The binder covers a patch of strands and loops on a GH32 C-terminal domain-containing protein from Gluconobacter, a surface mixing acidic and hydrophobic side chains with glycines and an arginine. The binder is a nanobody, numbered sequentially along its chain. All structures and binding outcomes here are computed, not measured, and may be mistaken.

Target: MAWKLPDSVADCTDFADAVLELQLIIGPDGDVAVLTVAATEDGMFGTEILYDPTRRELVVDRSRSGVLVPDTTFTTRHVAPLSPQDGVVRLRVIVDRSSVEIFAADGLVRMTEVVFPPPHATTVTLGSYAGSACFRSVKARWFR

Starting nanobody, the first running best: EVQLVESGGGLVQAGGSLRLSCVASGINIEDYPMAWYRQPPGNERDWVATIRYDMTFYADSVKGRFTVSRDNAKNTLYLQMNSLEPEDTATYYCWDRDNNIWGQGTLVTVSS

Co-folded model of the target and the binder:
């Protein structure tokens, strides 16, 4: 399942900022959920936010977010422990032209990434390794 | 050494079907984006389809007619093309974004 972020603000602003809120329902099969933000419509670029319920880890991987700056010493993958509550992981993600911020566990888990998306990378996609991850209460809103 | 080899192209009448294959060696295709592009005669390469994990992405011009898939045991990417139109005439390439490797292409010609 994929949504595009609205691009109707092009007449008044240079880019679109978004806040995404969603719940990931942990299924019995341990499938890895994949949320991709600041993504291109062709699926080739984006910042990946993954939840692995077997490892109980939240992962942010920016290695495919766009063209990296010539100095490639940046760590591209960050991992934080995150246990579900009542079988649910709640995420809030703030997407900006050059950054992605992820909040989980009511802000007790926070990850911030500097990203370099290609032009027009305004797509959000929801998927999984095996096709069985479940997302609900997905909300997107613009700010700034 | 990474290699991608496309096959399955040919001449087909409009409305027909073809299945293209891209056999990879030197890489494992299962976990990362793989894509099909096409270059119509005298034109730039255009994106056709992408597969990444369980997700598939299609250019608007091929949605509903083309299906990208892969067989991880054979390390092979596929493009099933149905309801072909003369505008689908092109050389088709598979692309590994992570290594920036292209295949040599397979020609598809759709006659009216």
């Amino acid at each position: 399942m994929a949504w595009k972020l609205p691009d109707s603000v092009a007449d008044c602003t240079d880019f679109a900022d978004a806040v995404l809120e969603l719940q990931l329902i942990i299924g019995p099969d341990g499938d890895v959920a994949v949320l991709t933000v600041a993504a291109t419509e062709d699926g080739m670029f984006g910042t990946e936010i993954l939840y692995d319920p077997t490892r109980r880890e939240l992962v942010v991987d920016r290695s495919r977010s766009g063209v990296l700056v010539p100095d490639t010493t940046f760590t591209t993958r960050h991992v934080a422990p995150l246990s579900p509550q009542d079988g649910v992981v709640r995420l809030r993600v703030i997407v900006d032209r050059s950054s992605v911020e992820i909040f989980a566990a009511d802000g007790l888990v926070r990850m911030t990434e500097v990203v370099f998306p290609p032009p027009h990378a305004t797509t959000v996609t929801l998927g999984s390794y095996a096709g069985s991850a479940c997302f609900r209460s997905v909300k997107a809103r613009w700010f700034r | 050494e990474v290699q991608l080899v496309e096959s399955g192209g040919g001449l087909v009448q409009a409305g027909g079907s073809l299945r293209l294959s891209c056999v990879a060696s030197g890489i494992n295709i299962e976990d990362y984006p793989m894509a099909w592009y096409r270059q119509p005669p005298g034109n730039e390469r255009d994106w056709v389809a992408t597969i990444r994990y369980d997700m598939t992405f299609y250019a608007d011009s091929v949605k509903g007619r083309f299906t990208v898939s892969r067989d991880n045991a054979k390390n092979t990417l596929y493009l099933q093309m149905n309801s072909l139109e003369p505008e689908d005439t092109a050389t088709y390439y598979c692309w590994d974004r992570d290594n920036n490797i292209w295949g040599q292409g397979t020609l598809v010609t759709v006659s009216s």

In CDR3, binder W95 packs on target M44, and binder D98 forms a salt bridge with target R64. If we swap in W95->Y and D98->Y, does the modelled hold change?

Prediction: Yes, it loosens greatly, leaving no reliable pose. Losing the charge pair or the larger ring could be responsible. The start stays.

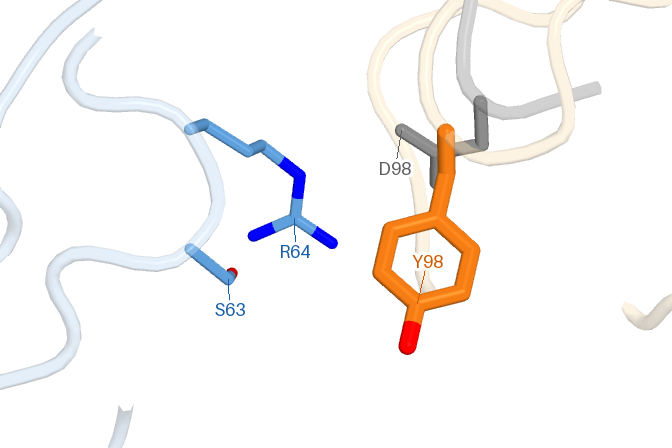
D98->Y near target S63 and R64, with the old side chain gray, the new one orange and target residues blue. In every panel, a dashed line is a polar contact in that particular model; a bond that most other predictions lack is treated as absent in the text.

Binder Y32, in CDR1, only grazes target R64. Is the Y32->R mutant a stronger predicted binder than the running best?

Prediction: Yes, stronger, and it becomes the running best. The arginine also just brushes R64, so the contacts do not explain the gain.

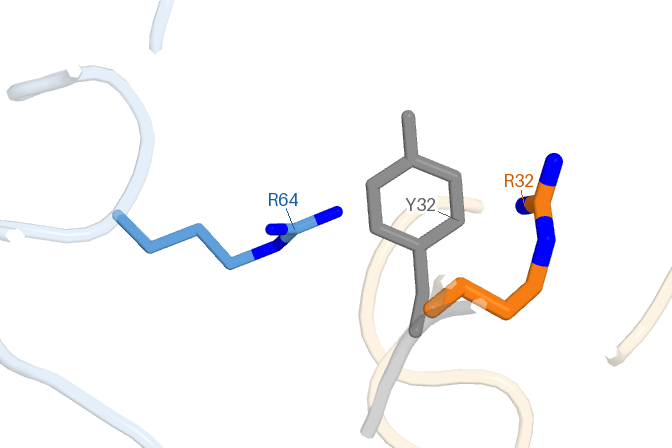
Y32->R beside target R64.

Binder P33, in CDR1, rests on target R64. Binder Y53, in CDR2, packs on target V34, E48 and Y129 and hydrogen-bonds to E48. Should we expect P33->L with Y53->F to bind worse?

Prediction: No, it should bind better, and both changes carry forward. L33 reaches M44 as well as R64, while F53 keeps V34 and Y129 but gives up E48. Binder M55 gains V34, although a few contacts with target G43 and M44 go. Better hydrophobic packing may account for it, but neither change can be credited alone.

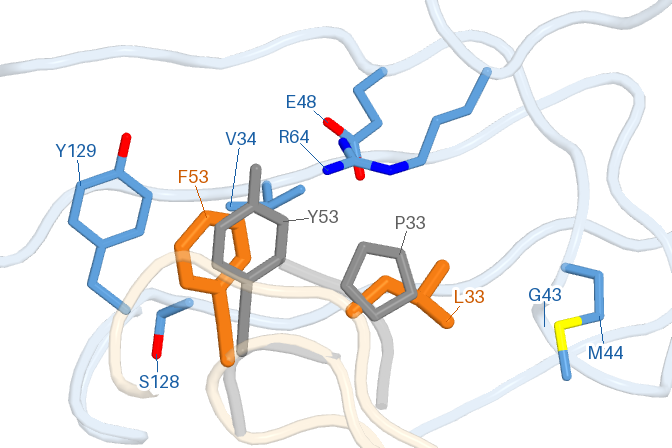
P33->L and Y53->F among target V34, M44, E48, R64 and Y129.

Binder T50, in CDR2, hydrogen-bonds to the backbone of target D42. Would ordering T50->A give a better binder, as modelled?

Prediction: No, a far worse one, without a dependable pose. Alanine lacks the hydroxyl that probably anchors this target loop. T50 stays.

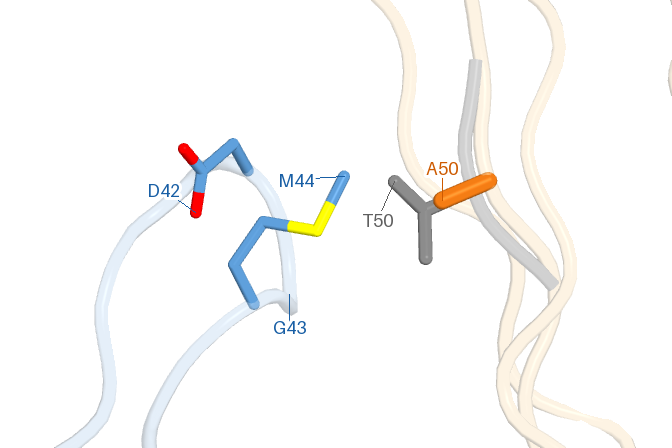
T50->A, overlaid on the earlier pose, near target D42, G43 and M44.

Binder R52, in CDR2, forms a salt bridge with target E48 but lies near the like-charged target R64. Does R52->Y alter the predicted grip?

Prediction: Yes, it weakens sharply, and no convincing pose emerges. The salt bridge seems to outweigh any repulsion from R64. R52 is retained.

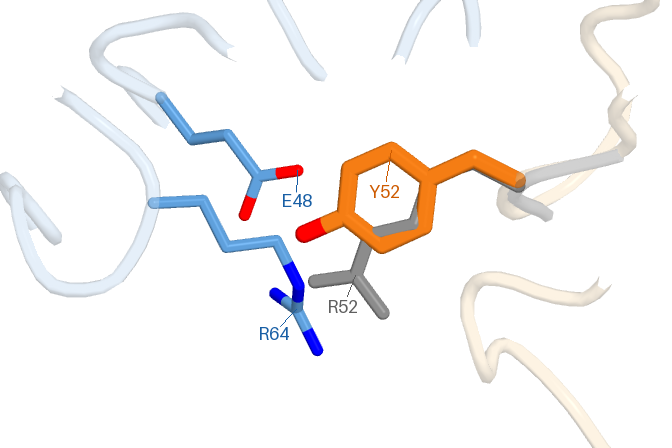
R52->Y, overlaid on the earlier pose, with target E48 and R64.

Binder D54, in CDR2, packs on target G127, S128 and G131 and hydrogen-bonds to the backbone and side chain of S128. Is D54->N computed to bind more strongly?

Prediction: Yes, more strongly, making it the running best. N54 keeps the packing and backbone bonds, though not the bond to the serine side chain, and binder M55 gains target T125. A neutral group of the same size may be easier to bury here.

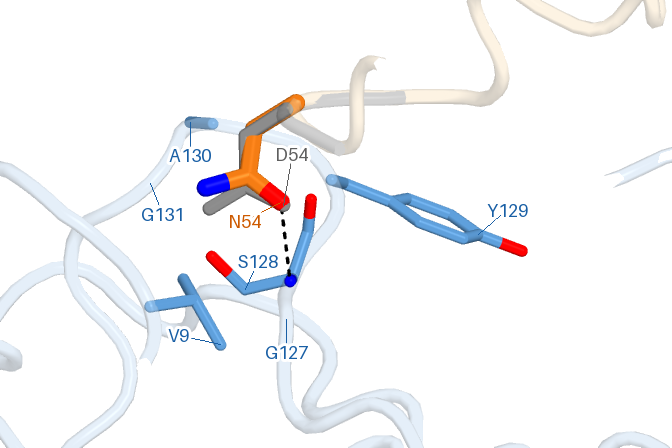
D54->N against target G127, S128 and G131.

Binder F53 lies against target V34 and Y129. Should the F53->K mutant be expected to bind worse than the running best?

Prediction: Yes, far worse, so F53 remains. Lysine packs on and hydrogen-bonds to Y129 but leaves V34, and binder N54 loses part of its hold on target S128 and G131. The ring probably both covers a hydrophobic spot and positions its neighbor.

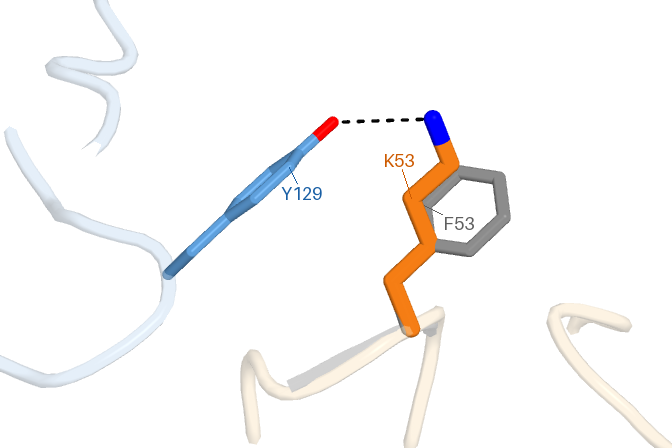
F53->K beside target Y129, with the earlier binder overlaid on the new pose.

Binder A35, in CDR1, scarcely reaches target M44, while binder F57, in CDR2, packs on target D42, G43 and T125. Would A35->Y with F57->I give a better predicted binder?

Prediction: No, a worse one, and neither change is kept. Y35 packs on M44 and hydrogen-bonds to the backbone from D42 to M44, but I57 only skims the loop, and binder L33 and Y37 lose M44. Crowding by the tyrosine or loss of the ring at 57 could outweigh the new bonds.

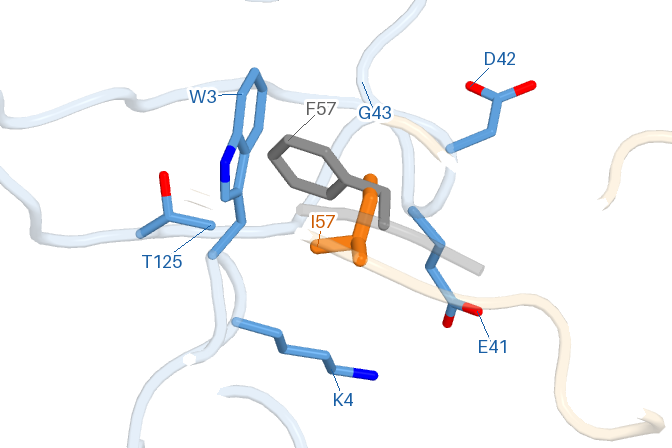
F57->I near target E41, D42, G43 and T125.

Binder R52 still pairs with target E48, close to target R64. If we swap in R52->A, does the modelled hold differ?

Prediction: Yes, it falls steeply, with no trustworthy pose, and the mutant is dropped. Since a small residue fares as poorly as tyrosine, the missing charge is a likelier cause than bulk.

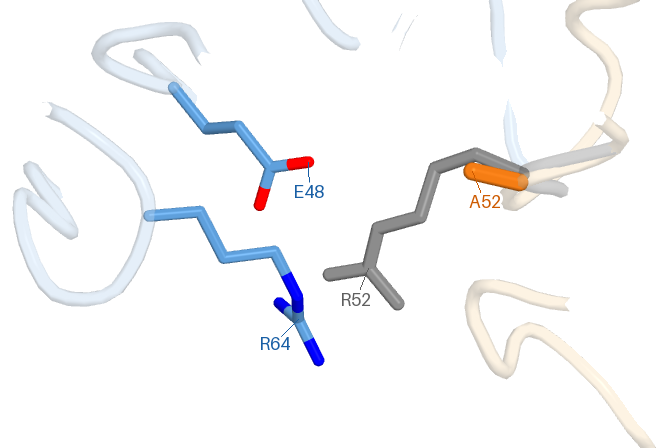
R52->A, overlaid on the earlier pose, with target E48 and R64.

Binder L33 packs on target M44 and R64, and binder R52 bridges to target E48. Is L33->V with R52->L a stronger predicted binder?

Prediction: No, much weaker, and its placement is uncertain. Losing the salt bridge could be enough, so this says little about valine. Both changes are discarded.

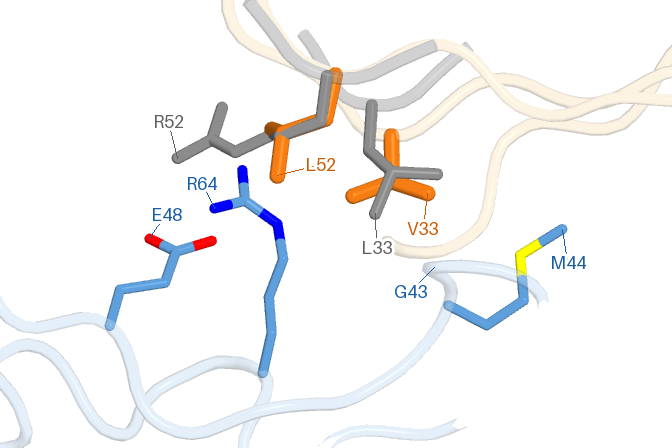
L33->V and R52->L near target G43, M44, E48 and R64.

Binder N54 sits on target G127, S128 and G131, bonding to the S128 backbone. Should we expect N54->Q to bind worse?

Prediction: Yes, worse, so N54 stays. Glutamine keeps the backbone-to-backbone bond but loses the other, and its packing shifts toward target Y129, A130 and G131. Binder M55 loses target T125. The extra methylene probably overshoots the spot asparagine fits.

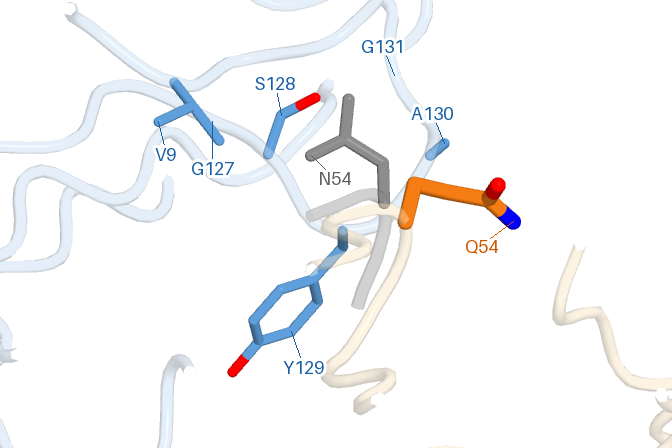
N54->Q along target residues G127 to G131.

Binder F53 contacts target V34 and Y129, and binder D98 pairs with target R64. Would ordering F53->Y with D98->R give a better binder in the model?

Prediction: No, a far worse one with no settled pose, and it is set aside. Tyrosine was tolerated at 53 in the start, so suspicion falls on D98->R, which replaces attraction to R64 with like charges. The two changes are not separated, however.

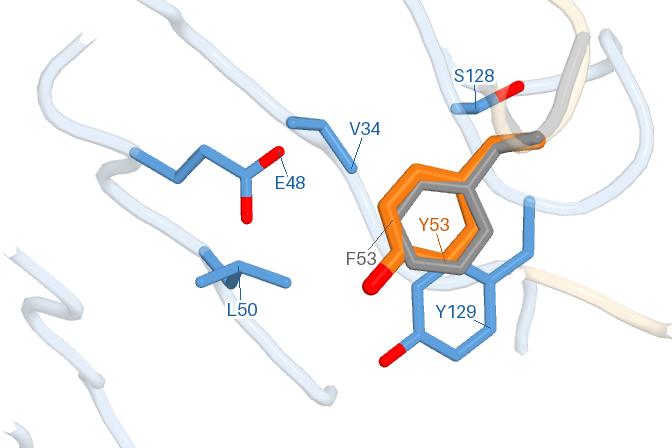
F53->Y, overlaid on the earlier pose, near target V34, E48 and Y129.

Binder L33 leans on target M44 and R64. Does swapping in L33->I change the predicted hold?

Prediction: Yes, it loses hold, and leucine is kept. Isoleucine touches the same pair, while binder T50 gains M44 and binder M55 loses target T125. Branching nearer the backbone may shift the fit, but the contacts offer no clear explanation.

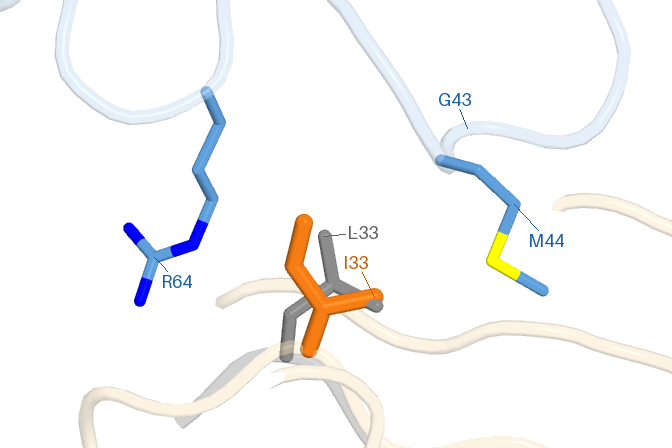
L33->I beside target G43, M44 and R64.

Binder F57 covers target D42, G43 and T125. Is the F57->M mutant computed to be stronger than the running best?

Prediction: No, far weaker, so F57 remains. Methionine packs on target E41 instead, binder L33 and Y37 lose target M44, and binder N54 stops packing on target S128. A flat ring probably seats against the glycine-containing loop better than a flexible chain does.

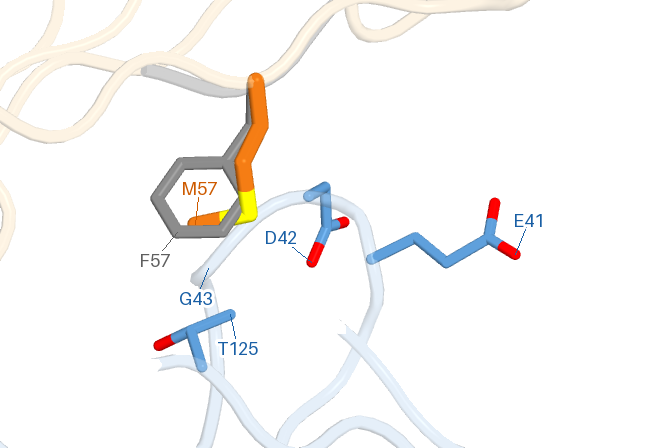
F57->M near target E41, D42, G43 and T125.

Binder R52 bridges to target E48 near target R64. With N54 now in place, should R52->Y be expected to bind worse than the running best?

Prediction: Yes, far worse, again without a reliable pose. The change at 54 does not appear to lessen the need for the salt bridge, and R52 stays.

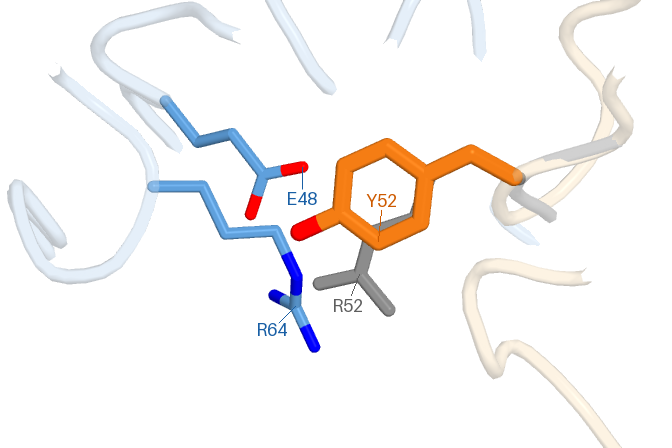
R52->Y in the N54 background, overlaid on the earlier pose, with target E48 and R64.

The overall best carries Y32->R, P33->L, Y53->F and D54->N. It is predicted to bind far better than the start, with a confidently modelled interface.

Final nanobody: EVQLVESGGGLVQAGGSLRLSCVASGINIEDRLMAWYRQPPGNERDWVATIRFNMTFYADSVKGRFTVSRDNAKNTLYLQMNSLEPEDTATYYCWDRDNNIWGQGTLVTVSS

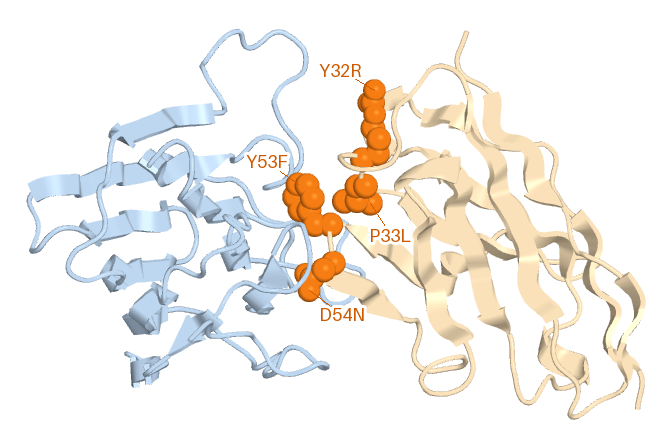
The final complex, with the target pale blue, the binder pale orange and side chains that differ from the start as orange spheres.

For this target, the predictions favor a binder led by CDR2. They favor threonine at 50 to bond with the target D42 backbone, arginine at 52 to pair with target E48, and phenylalanine at 53 over target V34 and Y129. Position 54 does best with a short, neutral amide against target S128, and 57 with an aromatic ring on target D42, G43 and T125.

Around target M44, leucine at binder 33 is preferred to isoleucine, alongside the packing of binder Y37 and W95. Aspartate at 98, facing target R64, looks worth keeping, although it was never changed alone. Arginine at 32 is favored for reasons that remain unclear.

The predictions argue against removing the hydroxyl at 50 or the charge at 52, putting lysine at 53, lengthening 54, or replacing the ring at 57 with a nonaromatic chain.